# Nanobody variants against ThiS

The target was the thiamine biosynthesis protein ThiS from Bacillales.

Target sequence: MKITVNGNGLEVQEDIKHIKGLIDFLGLEDKPLIVEHNQQILQKEAHEKAVLESGDKVEIVHFVGGG

Starting nanobody, numbered sequentially along the chain: EVQLVESGGGLVQPGGSLRLSCAASGRTDSIIAMAWFRQAPGQEREFVAGIAVVIDYELYADSVRGRFTNSRDNSKNTLYLQMNSLRAEDTAVYYCAAIVKLRRGDYDDPREYDYWGQGTLVTVSS

Predicted complex (target, then binder):
């Protein structure tokens, strides 16, 4: 399926079904992330439940201070 | 629209403790993150402590880590800052701030915050 992540097109395998799977695919699983899925800000618990579909728009932001 | 009102500031001796409160009202369900900043006379506002509300993750400035603790009472939409082991350099006006619009910037940068309280003065003095 084809989705948009942070404004960039991304092809993902069909077995990546939820936002949590996308996070793992991107190698971000250990980071404090704020996720907007189709203009909805997700609570942490929703990462495992929010279903990905072709055409979805996802914004992923790392909650950190400066470097 | 979100409104933030700080309280709990005062005069305290070095080594003492204070608990600041920030009461949020209005469209509080839109809040993504909240933070405490402080400003001493002649200085810029500096980040103290923050929480990404939606993921329940806390971030602290190095100067306060281990001494200050954020907590929340979701039923009252109130953010608390418990300040222990206070020092003279902690003297400042403390501001509560909130983010309601997702941004890709640094969350210790005051420019990333959409709403601000009026501030509460903390003075640490002998």
């Amino acid at each position: 399926m084809k989705i948009t992540v942070n404004g960039n097109g991304l092809e993902v395998q069909e077995d990546i079904k939820h936002i949590k799977g996308l996070i793992d695919f991107l190698g971000l699983e250990d980071k404090p992330l704020i996720v907007e899925h189709n203009q909805q800000i997700l609570q942490k618990e929703a990462h495992e439940k929010a279903v990905l579909e072709s055409g979805d728009k996802v914004e992923i932001v790392h909650f950190v201070g400066g470097g | 629209e979100v409104q933030l009102v700080e309280s709990g500031g005062g005069l305290v001796q070095p080594g003492g403790s204070l608990r600041l409160s920030c009461a949020a009202s209005g469209r509080t369900d839109s809040i993504i993150a909240m933070a405490w900043f402080r400003q001493a006379p002649g200085q810029e506002r500096e980040f103290v402590a923050g929480i990404a509300v939606v993921i329940d993750y806390e971030l602290y400035a190095d100067s306060v880590r281990g001494r200050f603790t954020n907590s929340r009472d979701n039923s009252k939409n109130t953010l608390y800052l418990q300040m222990n082991s206070l020092r003279a350099e902690d003297t400042a006006v403390y501001y509560c701030a909130a983010i309601v619009k997702l941004r890709r910037g640094d969350y210790d940068d005051p420019r990333e915050y959409d709403y601000w309280g009026q501030g509460t003065l903390v003075t640490v003095s002998s």

All structures and binding outcomes here were predicted by computer, and none came from an assay.

1. As far as binding the target went, Val54Ser with Asp106Tyr was predicted to be beneficial. In the binder's CDR2, Ser54 gave up valine's contacts with target Ile34 and Ile41 and rested against Gln43, keeping the backbone hydrogen bond to Lys44. In CDR3, Asp106 had only grazed the target's tail, whereas Tyr106 lay along Val64, Gly65 and Gly66. Glycines leave their backbone exposed to a flat ring, which may explain the gain, though the replacements were not tested separately. This mutant became the template.

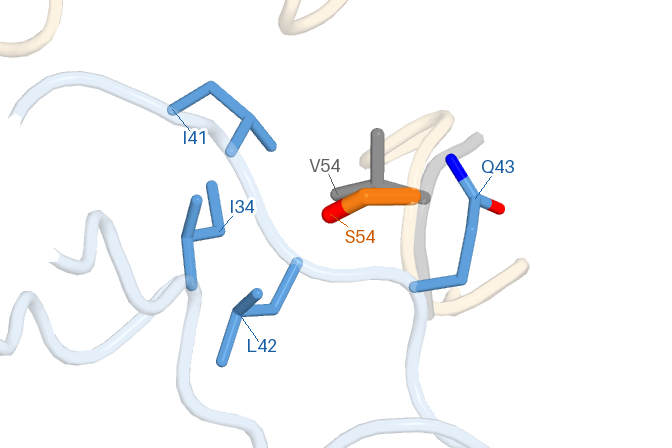
Val54Ser beside target Ile34, Ile41, Leu42 and Gln43, with the old side chain gray, the new one orange and the target's residues blue. Each close-up shows one of several predicted models, with close polar atoms joined by dashes; the discussion ignores those that don't recur across predictions.

2. Once Gly50Tyr, Ser54Asn, Tyr57Trp and Arg103Leu were introduced, the modeled binder became far weaker and could not be placed reliably on the target. In the template, binder Tyr57 sat against target Pro32 and Phe63, and Gly50 just reached Phe63. Larger rings at both positions may have crowded that patch. The template stayed.

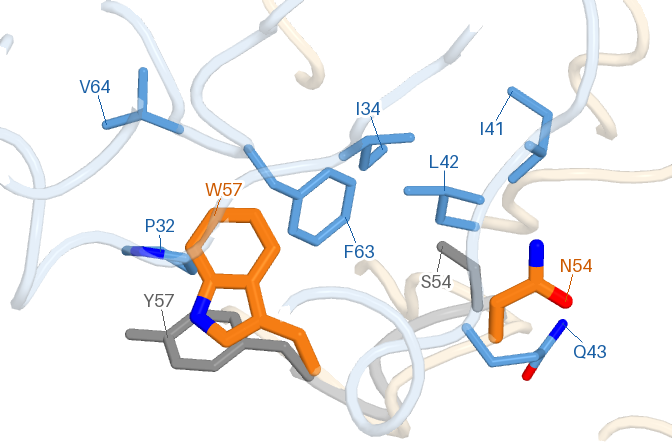
Tyr57Trp and Ser54Asn, laid onto the template's pose, near target Pro32, Ile34, Gln43 and Phe63.

3. Modeling suggested that, upon Ser54Asn and Asp108Tyr, the binder lost much of its affinity, and no dependable complex emerged. Binder Asp108 had touched target Gly65 and hydrogen-bonded to the backbone of Gly66 and Gly67. A short carboxylate suits exposed backbone NH groups, and tyrosine probably could not copy that geometry, although Asn54 may also have contributed. Neither was kept.

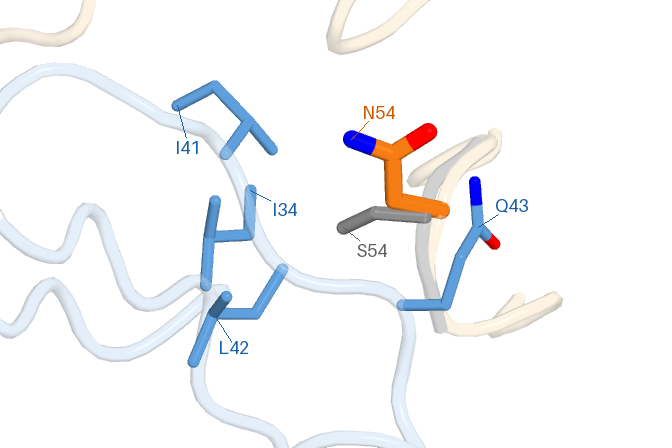
Ser54Asn beside target Ile34, Ile41, Leu42 and Gln43.

4. With Ile32Leu and Tyr106Phe in place, the binder was predicted to bind less well. In CDR1, Leu32 still reached target Ile41 but lost Ile34, while Phe106 kept tyrosine's contacts with Val64, Gly65 and Gly66. The visible loss pointed to the shape of the side chain at 32, though the missing hydroxyl at 106 could also have mattered. The template was unchanged.

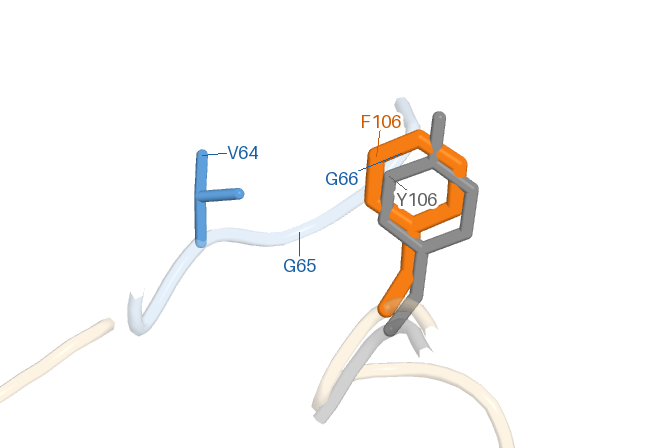
Tyr106Phe beside target Val64, Gly65 and Gly66.

5. For predicted binding, Leu102Asn with Asp108Gln was strongly detrimental, leaving the binder's position uncertain. In the template, CDR3's Leu102 nestled against target Ile34, Glu36 and Val61, a largely hydrophobic spot where an amide would probably be poorly satisfied. Gln108 was also longer than the aspartate that had held the glycine tail, and lacked its charge. Both were dropped.

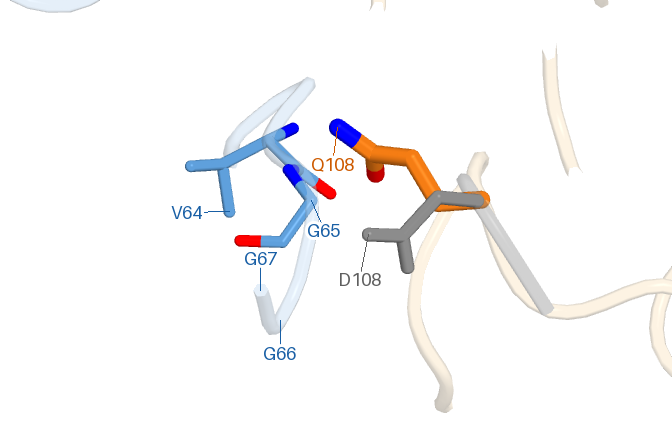
Asp108Gln, laid onto the template's pose, beside target Val64, Gly65, Gly66 and Gly67.

6. After Leu102His and Tyr106Ser went in, the computed binding became much weaker, with no trustworthy arrangement of the pair. Histidine brought a polar ring to the position facing target Ile34 and Val61, and serine was presumably too small to cover Val64 through Gly66. Either could have loosened CDR3's hold, and the template stood.

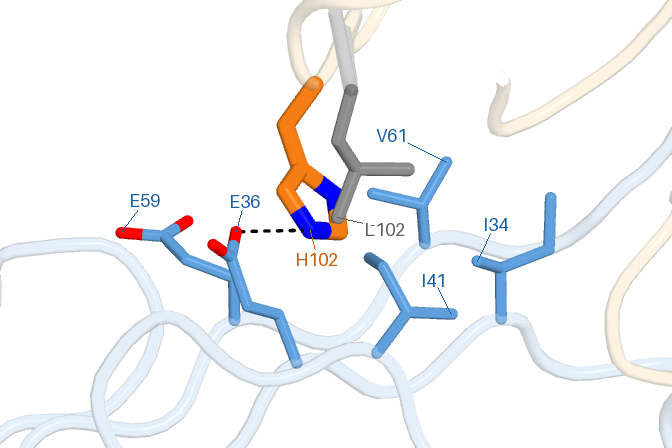
Leu102His among target Ile34, Glu36, Ile41, Glu59 and Val61.

7. The model indicated that Tyr57Phe and Arg103Pro cost the binder a great deal of affinity. Phe57 still met target Pro32 and Phe63, and Pro103 skimmed Val61 as arginine had. Their surroundings changed more: binder Leu102 picked up target Glu59, while binder Arg104 lost its salt bridge to Glu59 and its contacts with Asn6, including a hydrogen bond. Proline may have distorted CDR3, but those lost contacts were not necessarily the cause. The mutant was set aside.

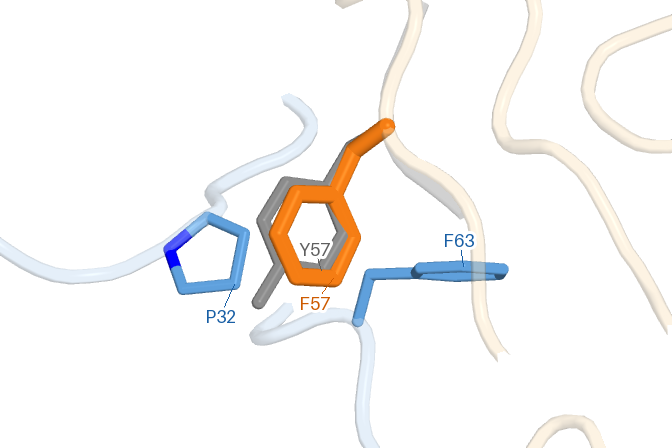
Tyr57Phe beside target Pro32 and Phe63.

8. Carrying Val53Thr and Asp108Met, the binder was expected to bind far worse. Thr53, like valine, only brushed target Gln43. Met108 still touched Gly65 but lost the hydrogen bonds to Gly66 and Gly67. Nearby, binder Tyr106 lost target Gly65, and binder Tyr107 lost its backbone hydrogen bond to Val64. This suggested that the aspartate helped keep the whole tail aligned with CDR3. The template was retained.

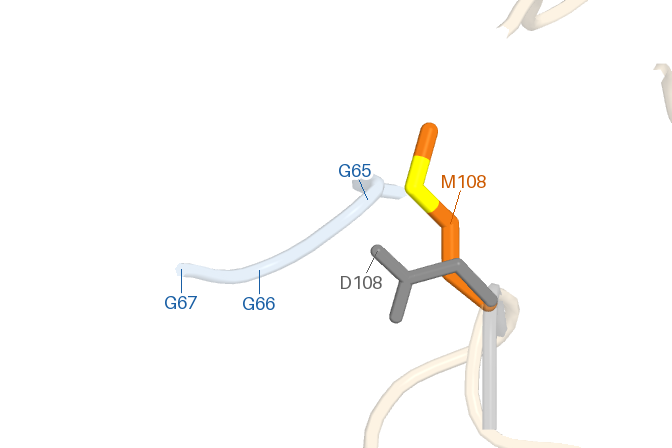
Asp108Met beside target Gly65, Gly66 and Gly67.

9. In terms of modeled binding, Gly50Pro, Ser54Asn, Tyr57Asn and Arg103Lys were very harmful together, and no binding mode could be trusted. Asn57 removed the ring that had rested on target Pro32 and Phe63, and proline at 50 could have disturbed the strand leading into CDR2. The blame could not be divided among the replacements, and none was kept.

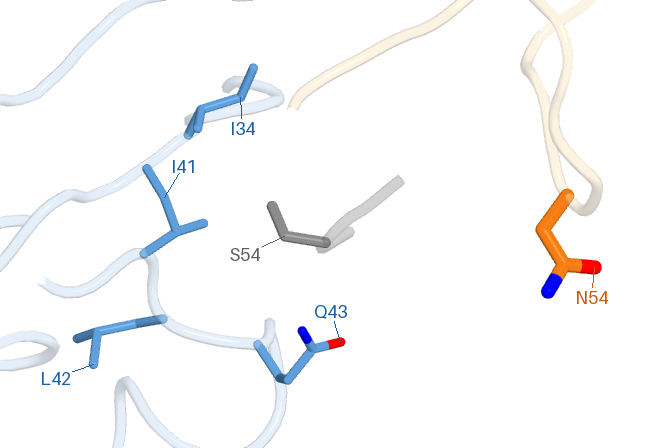
Ser54Asn, laid onto the template's pose, near target Ile34, Ile41, Leu42 and Gln43.

10. Once Ile55Tyr and Leu59Met were made, the binder was predicted to be much weaker and had no well-defined position. In the template's CDR2, Ile55 fitted against target Pro32, Leu33 and Lys44, and Leu59 against Phe63 and Val64. Tyrosine may have been too bulky for the first site, or methionine too flexible for the second. The template remained.

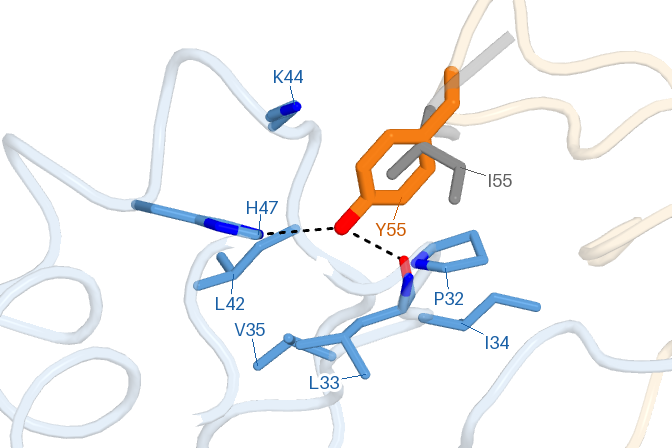
Ile55Tyr near target Pro32, Leu33, Ile34, Lys44 and His47.

11. Modeling suggested a large loss of affinity upon Leu59Thr and Leu102Asn, with no convincing complex. Both replacements traded a binder leucine for something smaller and more polar, one facing target Phe63 and Val64 and the other Ile34 and Val61. These surfaces probably needed nonpolar cover. Both leucines stayed in the template.

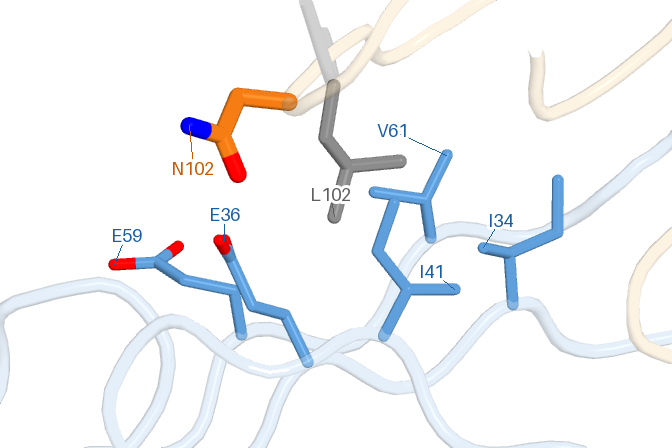
Leu102Asn among target Ile34, Glu36, Ile41, Glu59 and Val61.

12. With Glu58Ser and Arg103Ser in place, the binder was predicted to bind better. Position 58 in CDR2 had no persistent target contact before or after, and Ser103 only grazed target Val61, just as arginine had. The contacts did not explain the gain, though trimming long, charged side chains might have helped the loops settle. This mutant became the template.

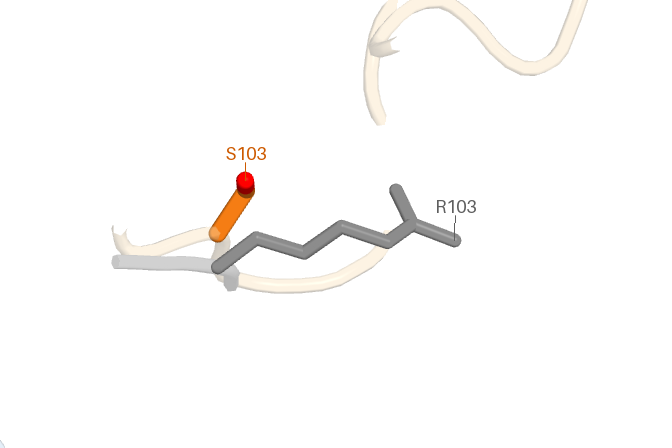
Arg103Ser, with no target residue close enough to be drawn.

13. As far as predicted binding went, Ala33Leu, Ser54Gly, Leu102Asp and Tyr107Met were highly detrimental, and the binder could not be positioned with confidence. Binder Tyr107 had lain against target Val61 and Phe63 while its backbone bonded to Val64. Methionine could in principle keep that bond but had no ring. Asp102 also brought a negative charge toward target Ile34, Val61 and the acidic Glu36, probably a poor match. All were discarded.

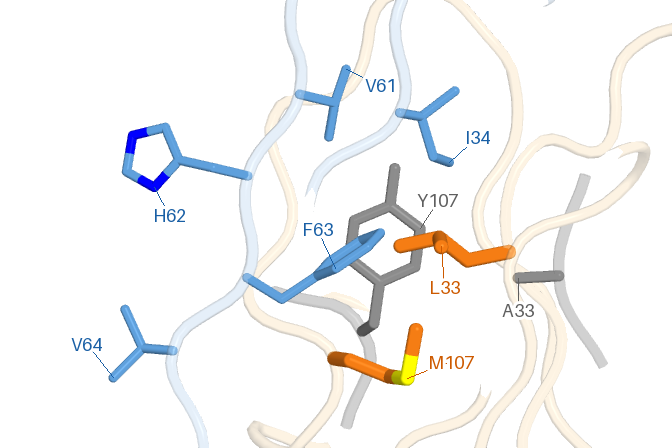
Tyr107Met and Ala33Leu near target Ile34, Val61, His62, Phe63 and Val64.

14. When Gly50Glu, Ser54Gln, Ile55Trp and Ser103Lys were introduced, the modeled binder became far weaker, with no reliable fit to the target. Every replacement added bulk. Gln54 and Trp55 enlarged the part of CDR2 that had sat against target Lys44, and Glu50 placed a charge near target Phe63, so crowding or a buried charge seemed plausible causes. The template was kept.

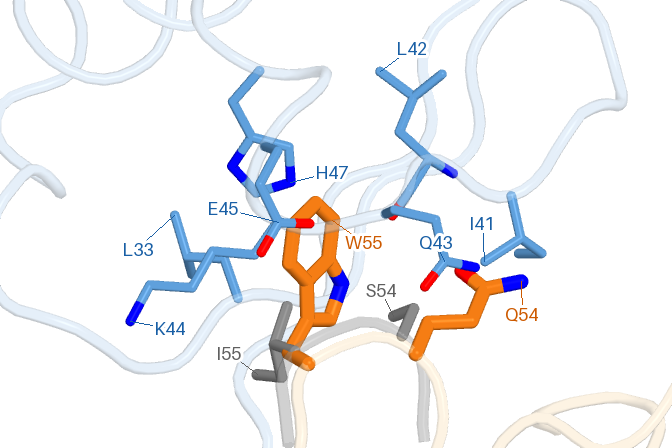
Ile55Trp and Ser54Gln, laid onto the template's pose, near target Leu33, Gln43, Lys44 and His47.

15. The calculations suggested that Ser54Lys, Ile55Trp, Tyr57Met and Tyr107Met stripped away much of the binder's affinity, leaving the complex unresolved. Binder Tyr57 and Tyr107 had both leaned on target Phe63, and both rings were now gone. Lys54 also put a positive charge near target Lys44, next to the bulky Trp55. Any of these could have mattered, and none was carried forward.

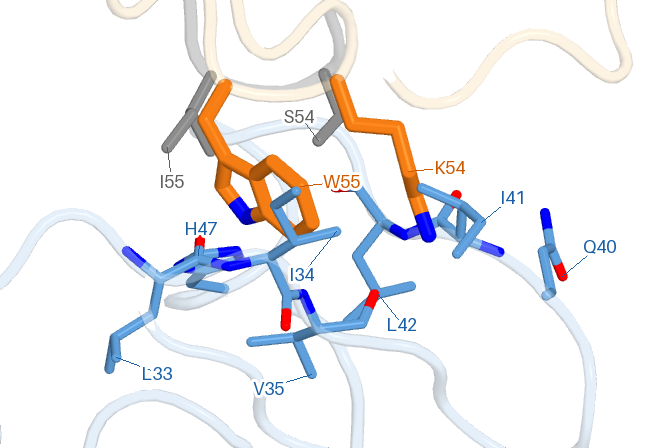
Ile55Trp and Ser54Lys, laid onto the template's pose, near target Leu33, Ile34, Ile41 and His47.

16. With Ser54Val and Tyr106Arg, the binder was expected to bind much worse. Restoring Val54 recovered its contacts with target Ile34 and Ile41, and binder Leu102 regained Ile41, which it had lost in the first mutant. Arg106, however, only brushed Val64 and Gly65. The recovered contacts did not rescue the mutant, which supported the inference that the ring at 106 had driven the first gain. The template stayed.

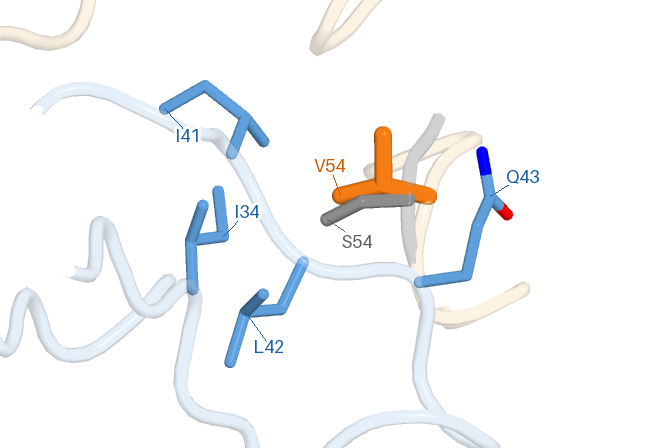
Ser54Val beside target Ile34, Ile41, Leu42 and Gln43.

17. For computed binding, Ile32Thr with Gly50Val was severely detrimental. Thr32 kept target Ile41 but lost Ile34, as leucine had. Val50 made fuller contact with target Phe63, yet binder Tyr107 lost Val61, and binder Arg104 gained Val61 while no longer resting against Asn6. The added bulk at 50 may have nudged CDR3 out of place. Neither replacement was kept.

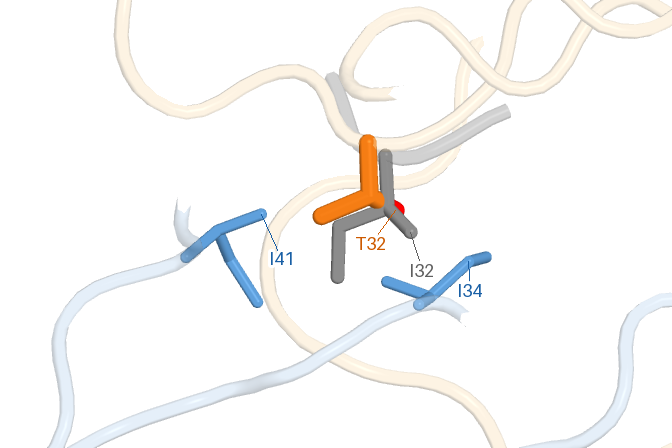
Ile32Thr beside target Ile34 and Ile41.

18. Once Gly50Ala, Ile51Tyr, Lys101Arg and Arg104Thr were introduced, the binder became tighter in the prediction. Ala50 and Tyr51 touched target Phe63 as lightly as their predecessors, and position 101 still had no lasting target contact. Thr104 merely skimmed Val61, giving up arginine's salt bridge to Glu59 and its hydrogen bond to the Asn6 backbone. The contacts did not account for the gain, but that salt bridge was evidently dispensable here, making its loss a doubtful explanation for mutant 7. This mutant became the template.

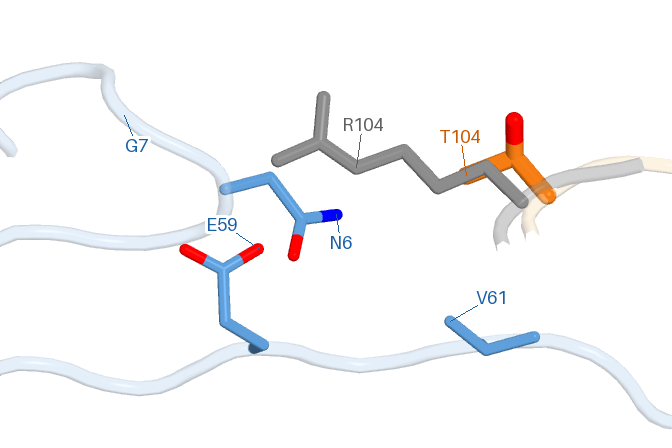
Arg104Thr near target Asn6, Gly7, Glu59 and Val61.

19. Modeling suggested that, upon Ser54Asn, Leu59Arg, Ser103Arg and Asp108Leu, the binder lost a great deal of affinity and had no credible placement. Arg59 brought a charge to target Phe63 and Val64, and Leu108's side chain could not hydrogen-bond to Gly66 and Gly67. These seemed likelier causes than Arg103, which earlier templates had carried. The template was unchanged.

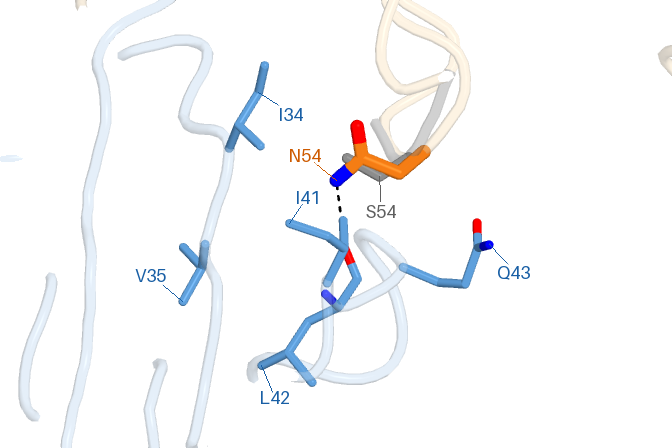
Ser54Asn near target Ile34, Val35, Ile41, Leu42 and Gln43.

The best design overall was mutant 18, which had a confidently modeled interface and was predicted to bind far better than the starting nanobody. It carried Gly50Ala, Ile51Tyr, Val54Ser, Glu58Ser, Lys101Arg, Arg103Ser, Arg104Thr and Asp106Tyr.

Final sequence: EVQLVESGGGLVQPGGSLRLSCAASGRTDSIIAMAWFRQAPGQEREFVAAYAVSIDYSLYADSVRGRFTNSRDNSKNTLYLQMNSLRAEDTAVYYCAAIVRLSTGYYDDPREYDYWGQGTLVTVSS

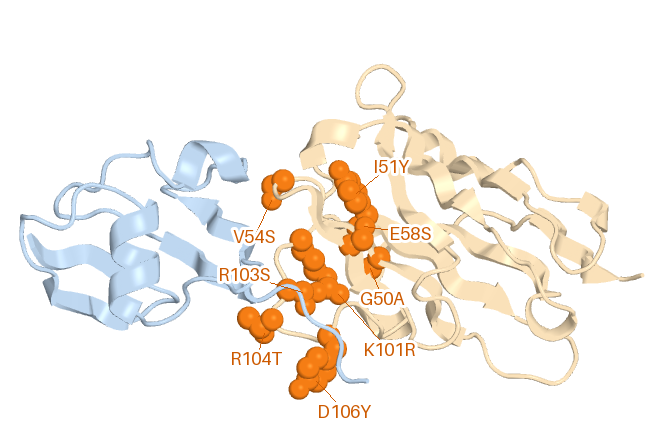
The final complex, with the target pale blue, the binder pale orange and the side chains that differ from the start as orange spheres.

The predictions favored nonpolar cover for the target's hydrophobic face. Binder Ile32 met target Ile34 and Ile41, Ile55 met Pro32, Leu33 and Lys44, and Leu102 met Ile34 and Val61. Around target Phe63 sat binder Ala52, Tyr57, Leu59 and Tyr107. Along the target's tail, the predictions favored a ring at binder position 106, preferably tyrosine, the backbone hydrogen bond from Tyr107 to Val64, and Asp108 to hold the backbone of Gly66 and Gly67.

Small residues were favored elsewhere in the binder: glycine or alanine at 50, and serine at 54, whose backbone bonded to target Lys44. Serine at 58 and 103 and threonine at 104 accompanied predicted gains, and no salt bridge to target Glu59 was needed.

The predictions argued against anything larger than alanine at 50, asparagine or long side chains at 54, aromatic rings at 55, polar residues at 59 or 102, and replacing Ile32, Tyr57, Tyr107 or Asp108. Every mutant carried several replacements, so each of these preferences remained an inference.